Q: How does a binder grip a site where an exposed strand edge offers backbone hydrogen bonds, with nonpolar and charged side chains close by? The target is a SnoaL-like domain protein from Roseobacteraceae, and the design is a 69-residue minibinder.

Target: MTSRIETFLASLSDLDQATTLITEDAKFIAVRAETYADLPLYGTYTGSEGLRAFIAALRQHFDTQSFVVDDVIENDTTGAAFGRFEHIIRQTRKTFRSHWALKTTFHKGKLSSYHFYEDTAALEEAMNQRTTSKETLS

Starting binder: MPFYSIEIVKPMTKEEMEEYIEELRKEIKEENPGARVSLQIFRRKGGALVLINVDGEKPMEFRFKLEED

In silico complex, binder last:
């Protein structure tokens, strides 16, 4: 018994197959919708080229250890999934662990939107040395 | 789709499964130095489906039976 969300996530190891599962202008939001020059992973990616760019950037910055899908709730037009992941941040060599959530929509059986949520505070900690206090907040 | 599928019929704990997979990951890294090895884990009632991804290679599929969710 396999949901569309699970089928899509499993296909990410083969982007030629993954791109057949999405609409032509599918919209992928990686946590924040805005595109920032200094946050190369966050932003909005569109279509097959967008998906390929996002996965390439993810692999460039993170060495994913595990990606766990705990729960899926899905109907014909909308899906949600929840889980946990662990990445090693390549730049810092620190572990980034987070719970995550994913909201999707489907159009005629193909993924049309994908919004991924994670623990941004955990990312900030893994991107830097741990600070013992916030001295700049007086 | 993966054509490489293994079913582990002996039930184990989540922690035992993680140790088993970590040993597999070490073996893969020894055979493929520098390769990216990552896991996708799909939790199901009474078990888990685990895909082991090696950069640019077909994924290996493992089905586990878990004692508790």
């Amino acid at each position: 018994m396999t949901s569309r969300i699970e089928t899509f996530l499993a296909s990410l190891s083969d982007l030629d197959q993954a791109t057949t599962l999405i609409t032509e202008d599918a919209k992928f939001i990686a946590v924040r919708a805005e595109t920032y020059a200094d946050l190369p992973l966050y932003g909005t990616y569109t279509g097959s080229e967008g998906l390929r760019a996002f996965i390439a950037a993810l692999r460039q910055h993170f060495d994913t250890q595990s990606f766990v899908v705990d729960d899926v709730i899905e109907n014909d037009t909308t899906g949600a999934a929840f889980g946990r992941f662990e990445h090693i941040i390549r730049q810092t060599r620190k572990t980034f662990r987070s719970h995550w959530a994913l909201k999707t929509t489907f159009h005629k059986g193909k993924l049309s939107s994908y919004h991924f949520y994670e623990d941004t505070a955990a990312l900030e900690e893994a991107m830097n040395q741990r600070t013992t206090s916030k001295e700049t907040l007086s | 789709m993966p054509f490489y599928s293994i079913e582990i019929v002996k039930p184990m704990t989540k922690e035992e499964m993680e140790e088993y997979i970590e040993e597999l990951r070490k073996e893969i890294k020894e055979e493929n130095p520098g390769a990216r090895v990552s896991l996708q884990i799909f939790r199901r009632k009474g078990g888990a489906l685990v895909l082991i991804n090696v950069d640019g290679e077909k994924p290996m599929e493992f089905r586990f039976k878990l004692e508790e969710d």

A: It lays its second strand along that edge. Binder L39, I41 and N-to-C neighbouring residues form an extended stretch, in which L39, I41 and R43 pair backbones with target Q65, F67 and V69. Binder F42 rests against target E6, L9, A10 and V69, while R25, on the binder's first helix, hydrogen-bonds to target Q65. All structures and outcomes here are computed, not measured, and real binding may differ.

Q: In round 1, do the binder edits R25K and L51E give better affinity than the starting design has?

A: No, predicted affinity is poorer. Beforehand, R25 bonds to target Q65 and L51, on the third strand, touches target A10. The variant cannot be placed reliably, so its contacts are unknown. Either the shorter lysine or a charge beside a nonpolar alanine could be responsible.

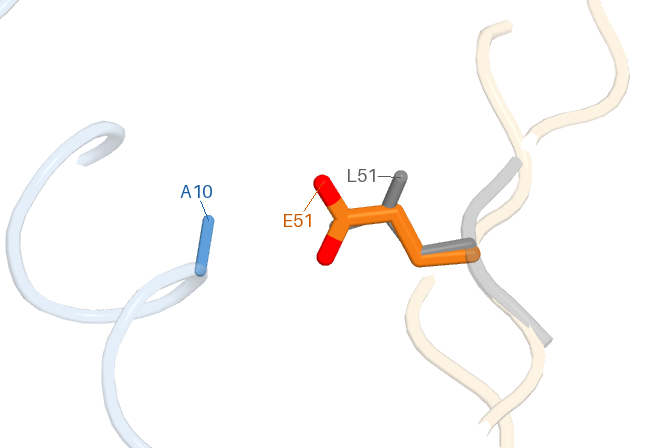
L51E near target A10, with the variant overlaid on the earlier pose, the old side chain gray, the new one orange and the target blue. Dashes in these pictures mark polar contacts in a single prediction; the description keeps to bonds found in a majority of the models.

Q: True or false: R36Q would boost affinity in round 2.

A: True, predicted affinity goes up, making this the running best. The loop arginine bonds to the backbone of target R59, but holds its positive charge near target R59 and R90. Glutamine only brushes that region, so relief from repulsion probably outweighs the lost contacts.

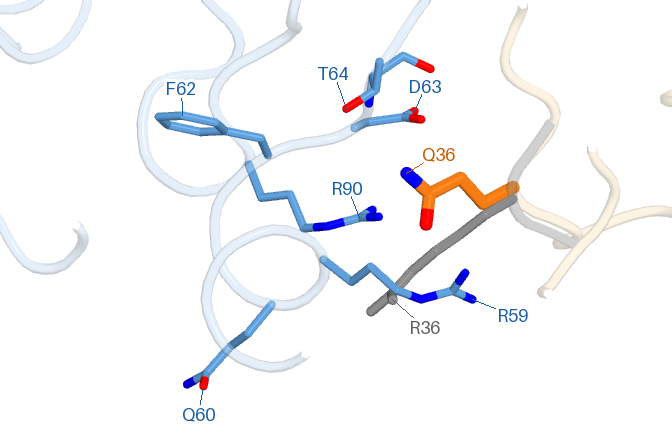
R36Q among target R59, F62, D63, T64 and R90.

Q: Should the R25M variant in round 3 bind worse than the running best?

A: Yes, it is predicted to bind far worse. R25 lies against target Q65, and with methionine no dependable pose emerges. Methionine lacks arginine's charged, hydrogen-bonding tip, which may help position the helix.

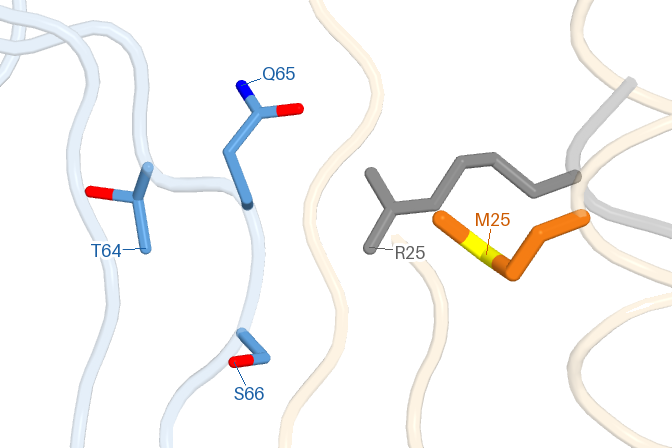
R25M beside target T64, Q65 and S66.

Q: How does L39F look for binding in round 4?

A: Poor; modelled binding deteriorates. Both residues pair with the backbone of target Q65 and F67 and touch target S66, so the contacts leave the loss unexplained. A rigid ring may simply fit less well.

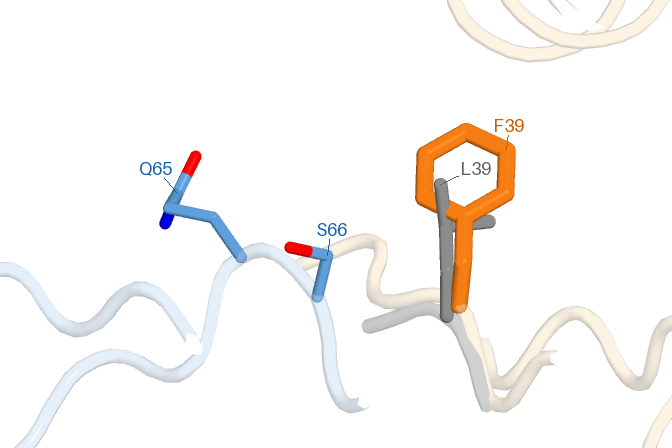
L39F beside target Q65 and S66.

Q: If Q40L and R44K were adopted in round 5, would they be worth keeping?

A: Yes, predicted binding improves, and both join the running best. On the pairing strand, Q40 bonds to the backbone of target L9, whereas leucine nestles against target A10 and F67. Binder position 44 keeps its salt bridge to target E6. The new nonpolar packing is a plausible cause, though neither edit is tested alone.

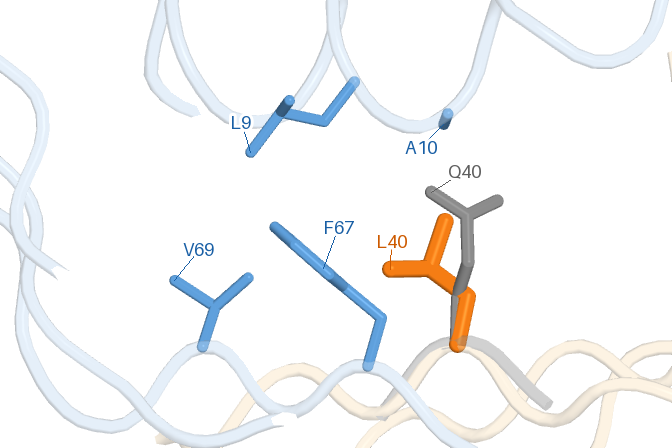
Q40L among target L9, A10, F67 and V69.

Q: Does R63K improve binding in round 6, or is it a liability?

A: Neither; it is about neutral in the prediction and is not kept. On the binder's fourth strand, neither side chain makes lasting contact with the target.

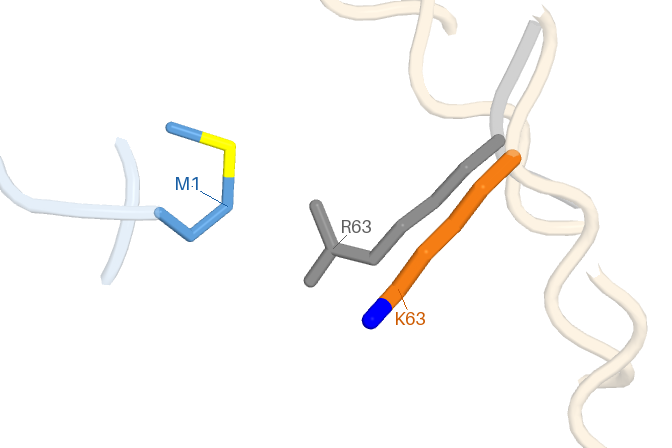
R63K with target M1.

Q: Does K44N, in round 7, give better affinity than the running best has?

A: No, poorer affinity is expected. Short, neutral asparagine gives up the salt bridge to target E6, and neighbouring binder R43 loses its contact with target D70. A long, positive side chain seems to secure this end of the strand.

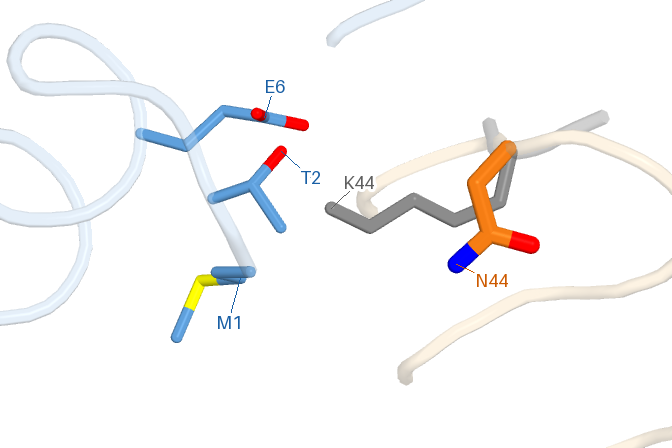
K44N near target M1, T2 and E6.

Q: True or false for round 8: L40I would boost affinity.

A: False; computed affinity drops sharply. Leucine sits against target A10 and F67, while isoleucine only grazes target L9 and F67. The two are isomers, so shape is the likely issue: branching next to the backbone puts the nonpolar bulk in a different place.

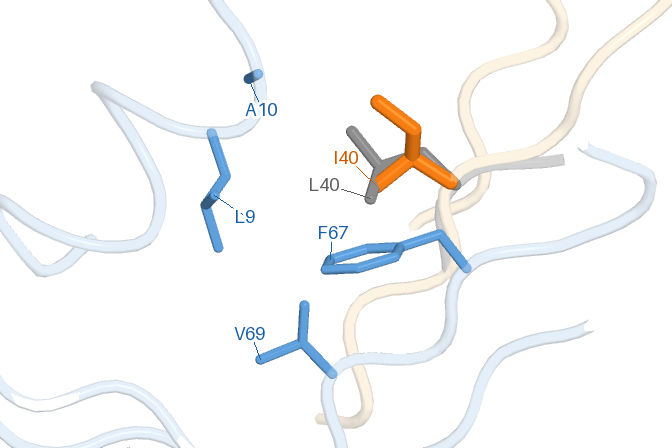
L40I among target L9, A10, F67 and V69.

Q: Should round 9's variant, V37L with D55N, bind worse than the running best?

A: Yes, the prediction is worse. At the start of the pairing strand, V37 lightly touches target T64 and Q65, and leucine touches target D63 and T64 just as lightly. Binder loop residue 55 loses a faint contact with target R59. Removing a negative charge near that arginine may matter, but the edits cannot be separated.

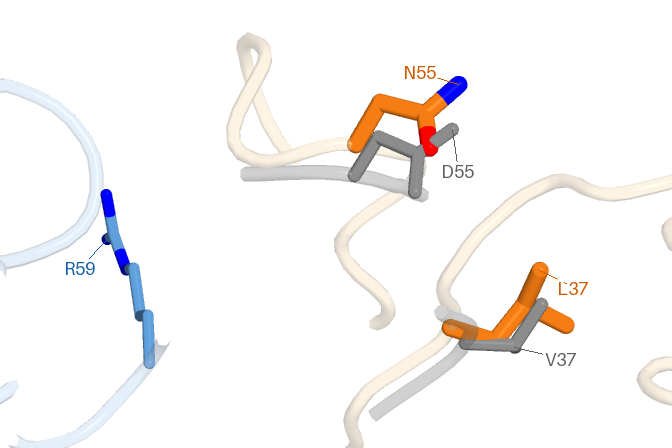
V37L and D55N with target R59.

Q: How do Q36H and V37E look in round 10?

A: Very poor; predicted binding deteriorates greatly. In the running best, Q36 now lies against target D63 and bonds to target R90, but histidine scarcely reaches either. Glutamate retains only valine's faint contact with target T64, and binder R25 loses its bond to target Q65. Either edit could be unsettling these polar contacts.

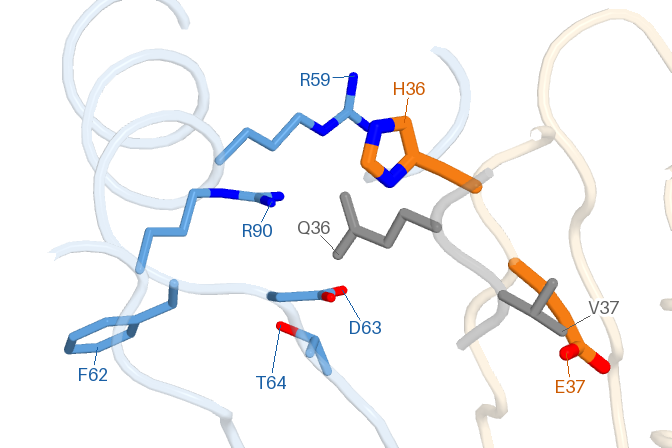
Q36H and V37E near target R59, F62, D63, T64 and R90.

Q: Would L39R be worth keeping in round 11?

A: No, modelled binding declines steeply. Arginine preserves the backbone pairing and the contact with target S66, and adds a bond to the backbone of target Q65. Binder R25 loses its own bond to that backbone, so the two arginines may compete. Taken with L39F, this suggests the position tolerates larger side chains badly.

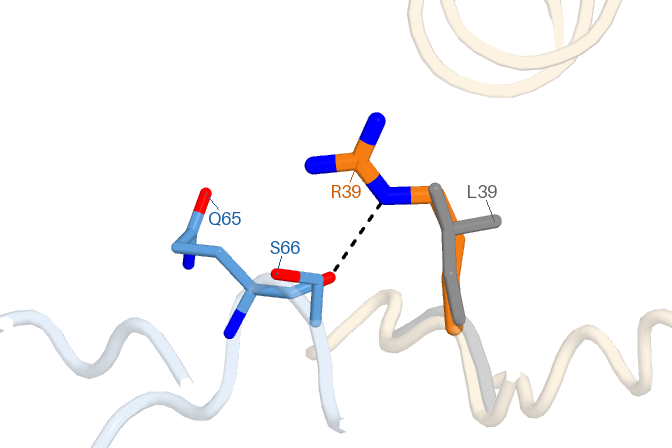
L39R beside target Q65 and S66.

Q: Is I41K an improvement or a liability in round 12?

A: It is predicted to be a major liability. Lysine still pairs with target F67 and V69 and touches target V68. Elsewhere, binder Q36 gains a bond to the backbone of target F62, while binder F42 loses contact with target L9. A charge against nonpolar valine is probably costly, since it may shed water without gaining a partner.

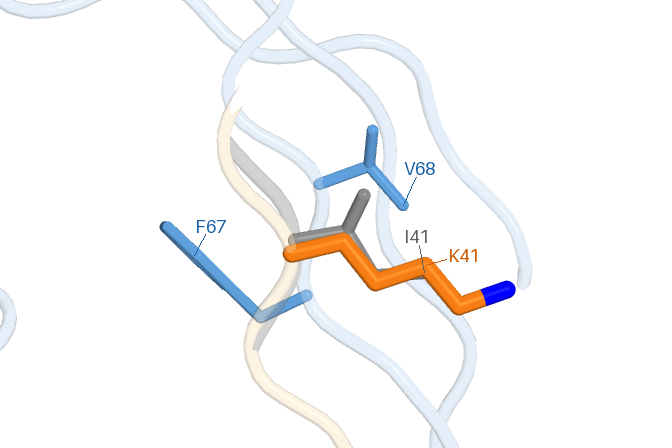
I41K beside target F67 and V68.

Q: Does S38F give better affinity in round 13?

A: No, computed affinity is poorer. Serine, on the pairing strand, touches target T64, and phenylalanine extends that to target S66 and F67. The wider contact does not explain the loss, though a ring might crowd the paired strands.

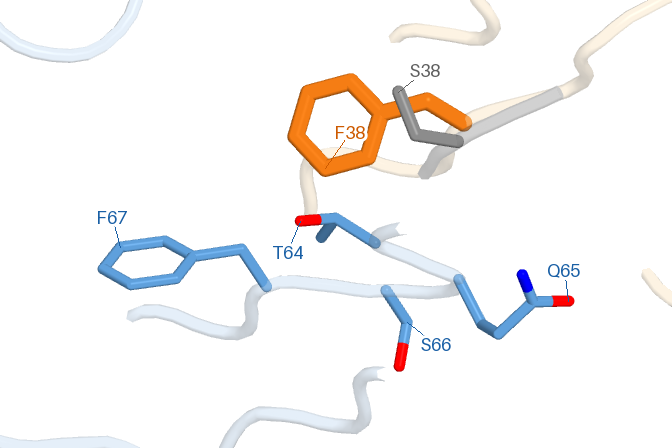
S38F along target T64, Q65, S66 and F67.

Q: True or false: Q36Y would raise affinity in round 14.

A: False; affinity is expected to fall. Tyrosine lies against target R59, D63 and T64 and bonds to that threonine. However, glutamine's bond to target R90 disappears, as does binder R25's bond to the backbone of target Q65. Accommodating the ring may cost more than its contacts return.

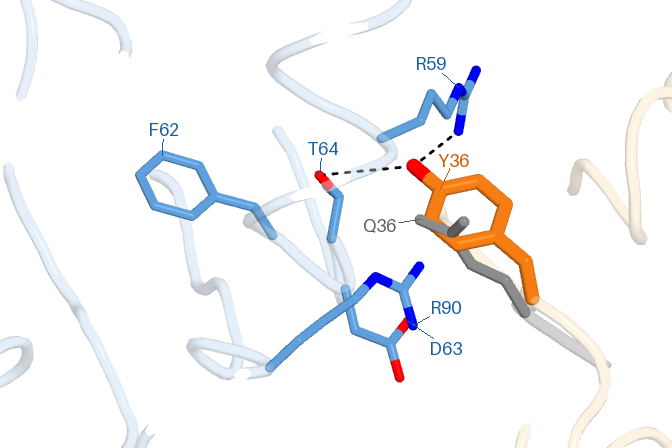
Q36Y among target R59, F62, D63, T64 and R90.

Q: Should I41V, in round 15, bind worse than the running best?

A: No, it is predicted to bind better and is carried forward. Valine keeps the pairing with target F67 and V69 and the contact with target V68. Binder K29 gains a salt bridge to target D63, and binder Q36 trades its bond to target R90 for packing and a backbone bond at target T64. Binder R25 loses its bond to the backbone of target Q65. One carbon fewer may let the interface settle differently.

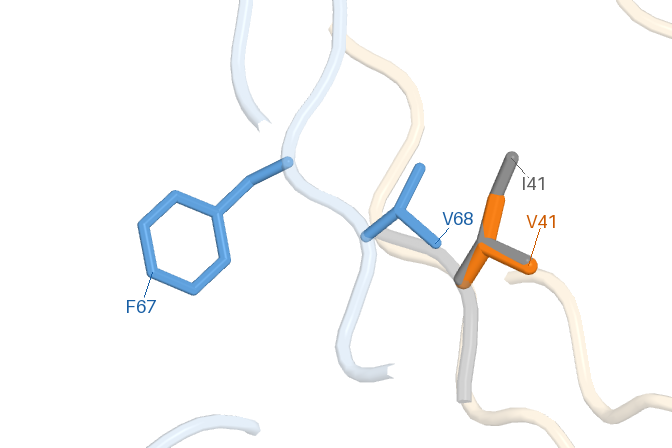
I41V beside target F67 and V68.

Q: How does K58L look in round 16?

A: Poor; predicted binding weakens. The loop lysine has no stable target contact, and leucine merely skims target S13. Meanwhile, binder R25 stops packing against target Q65 and binder Q36 loses its hold on target T64, suggesting an indirect cost.

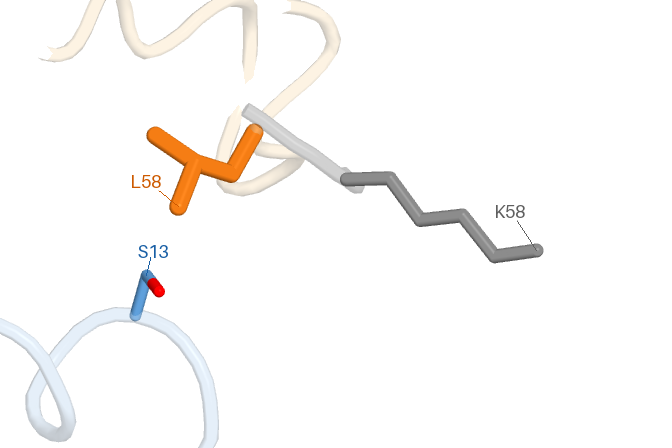
K58L near target S13.

Q: If R43N were adopted in round 17, would it be worth keeping?

A: Yes, computed binding improves, and it becomes the running best. The backbone pairing with target V69 remains, and asparagine hydrogen-bonds to target D70 where arginine only rests against it. The shorter amide seems better placed, even though arginine has the complementary charge.

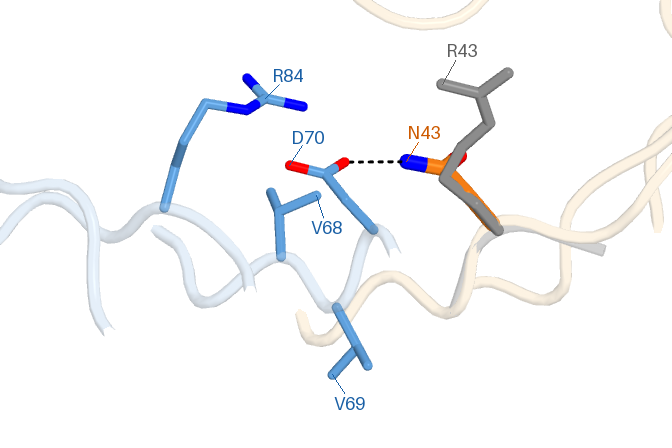
R43N among target V68, V69, D70 and R84.

Q: Do S5R and V9T improve binding in round 18, or are they a liability?

A: Neither; predicted binding is about level, so the running best stands. Binder position 5, on the first strand, and position 9, in a loop, make no persistent target contact before or after.

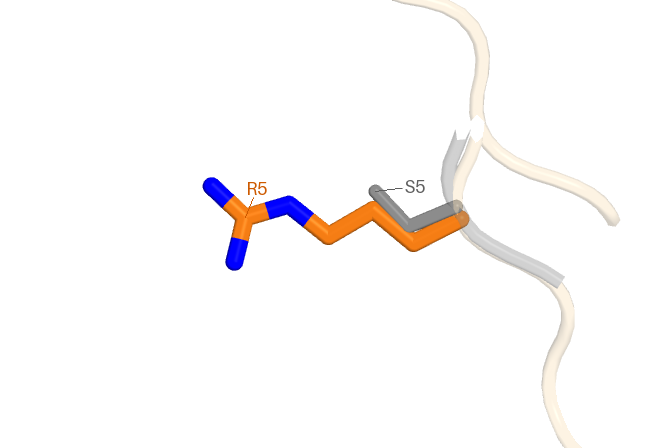
S5R, with no target residue close enough to draw.

Q: Do M17A and E57Q give better affinity in round 19?

A: No, modelled affinity is poorer. Neither the helix position, 17, nor the loop position, 57, steadily touches the target in either form. Yet binder Q36 loses its contacts with target T64, and binder R25 swaps packing against target Q65 for a bond to its backbone. Changes within the binder's own fold may be responsible, but neither edit can be singled out.

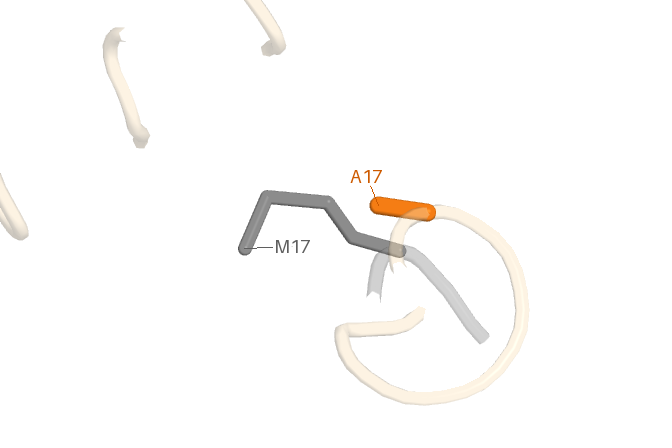
M17A, with no target residue close enough to draw.

Q: Which design comes out best overall?

A: The one carrying R36Q, Q40L, I41V, R43N and R44K. It is predicted to bind far better than the starting design, with a confidently modelled interface.

Final binder: MPFYSIEIVKPMTKEEMEEYIEELRKEIKEENPGAQVSLLVFNKKGGALVLINVDGEKPMEFRFKLEED

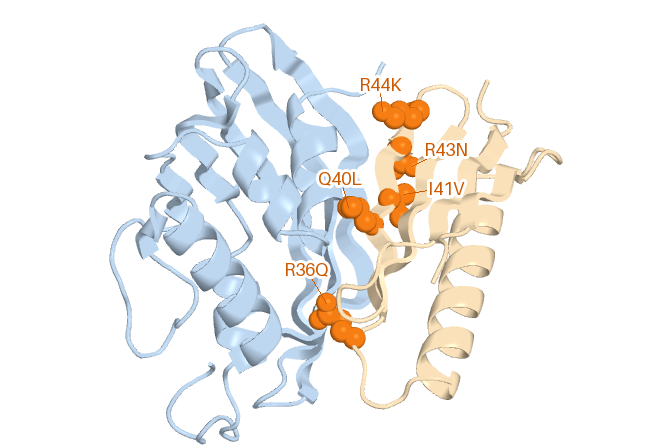
The whole final complex, with the target pale blue, the binder pale orange and side chains that differ from the start as orange spheres.

Q: What does this target want from a binder?

A: The predictions favor a strand whose positions 39, 41 and 43 pair with the backbone of target Q65, F67 and V69. Its middle is best kept nonpolar and closely fitted: leucine at 39, leucine at 40 against target A10 and F67, and valine at 41 against target V68. Binder F42 covers the adjacent target helix, though no round tests it.

Around that core, they favor neutral amides at binder 36 and 43, a positive side chain at 44 for target E6, and arginine at 25 for target Q65. The final model also has salt bridges from binder E18 and D55 to target R84 and R59, respectively.

They disfavor arginine or tyrosine at binder 36, extra bulk at 38 or 39, isoleucine at 40 and lysine at 41. Fit and charge placement appear to matter more here than simply touching more of the target.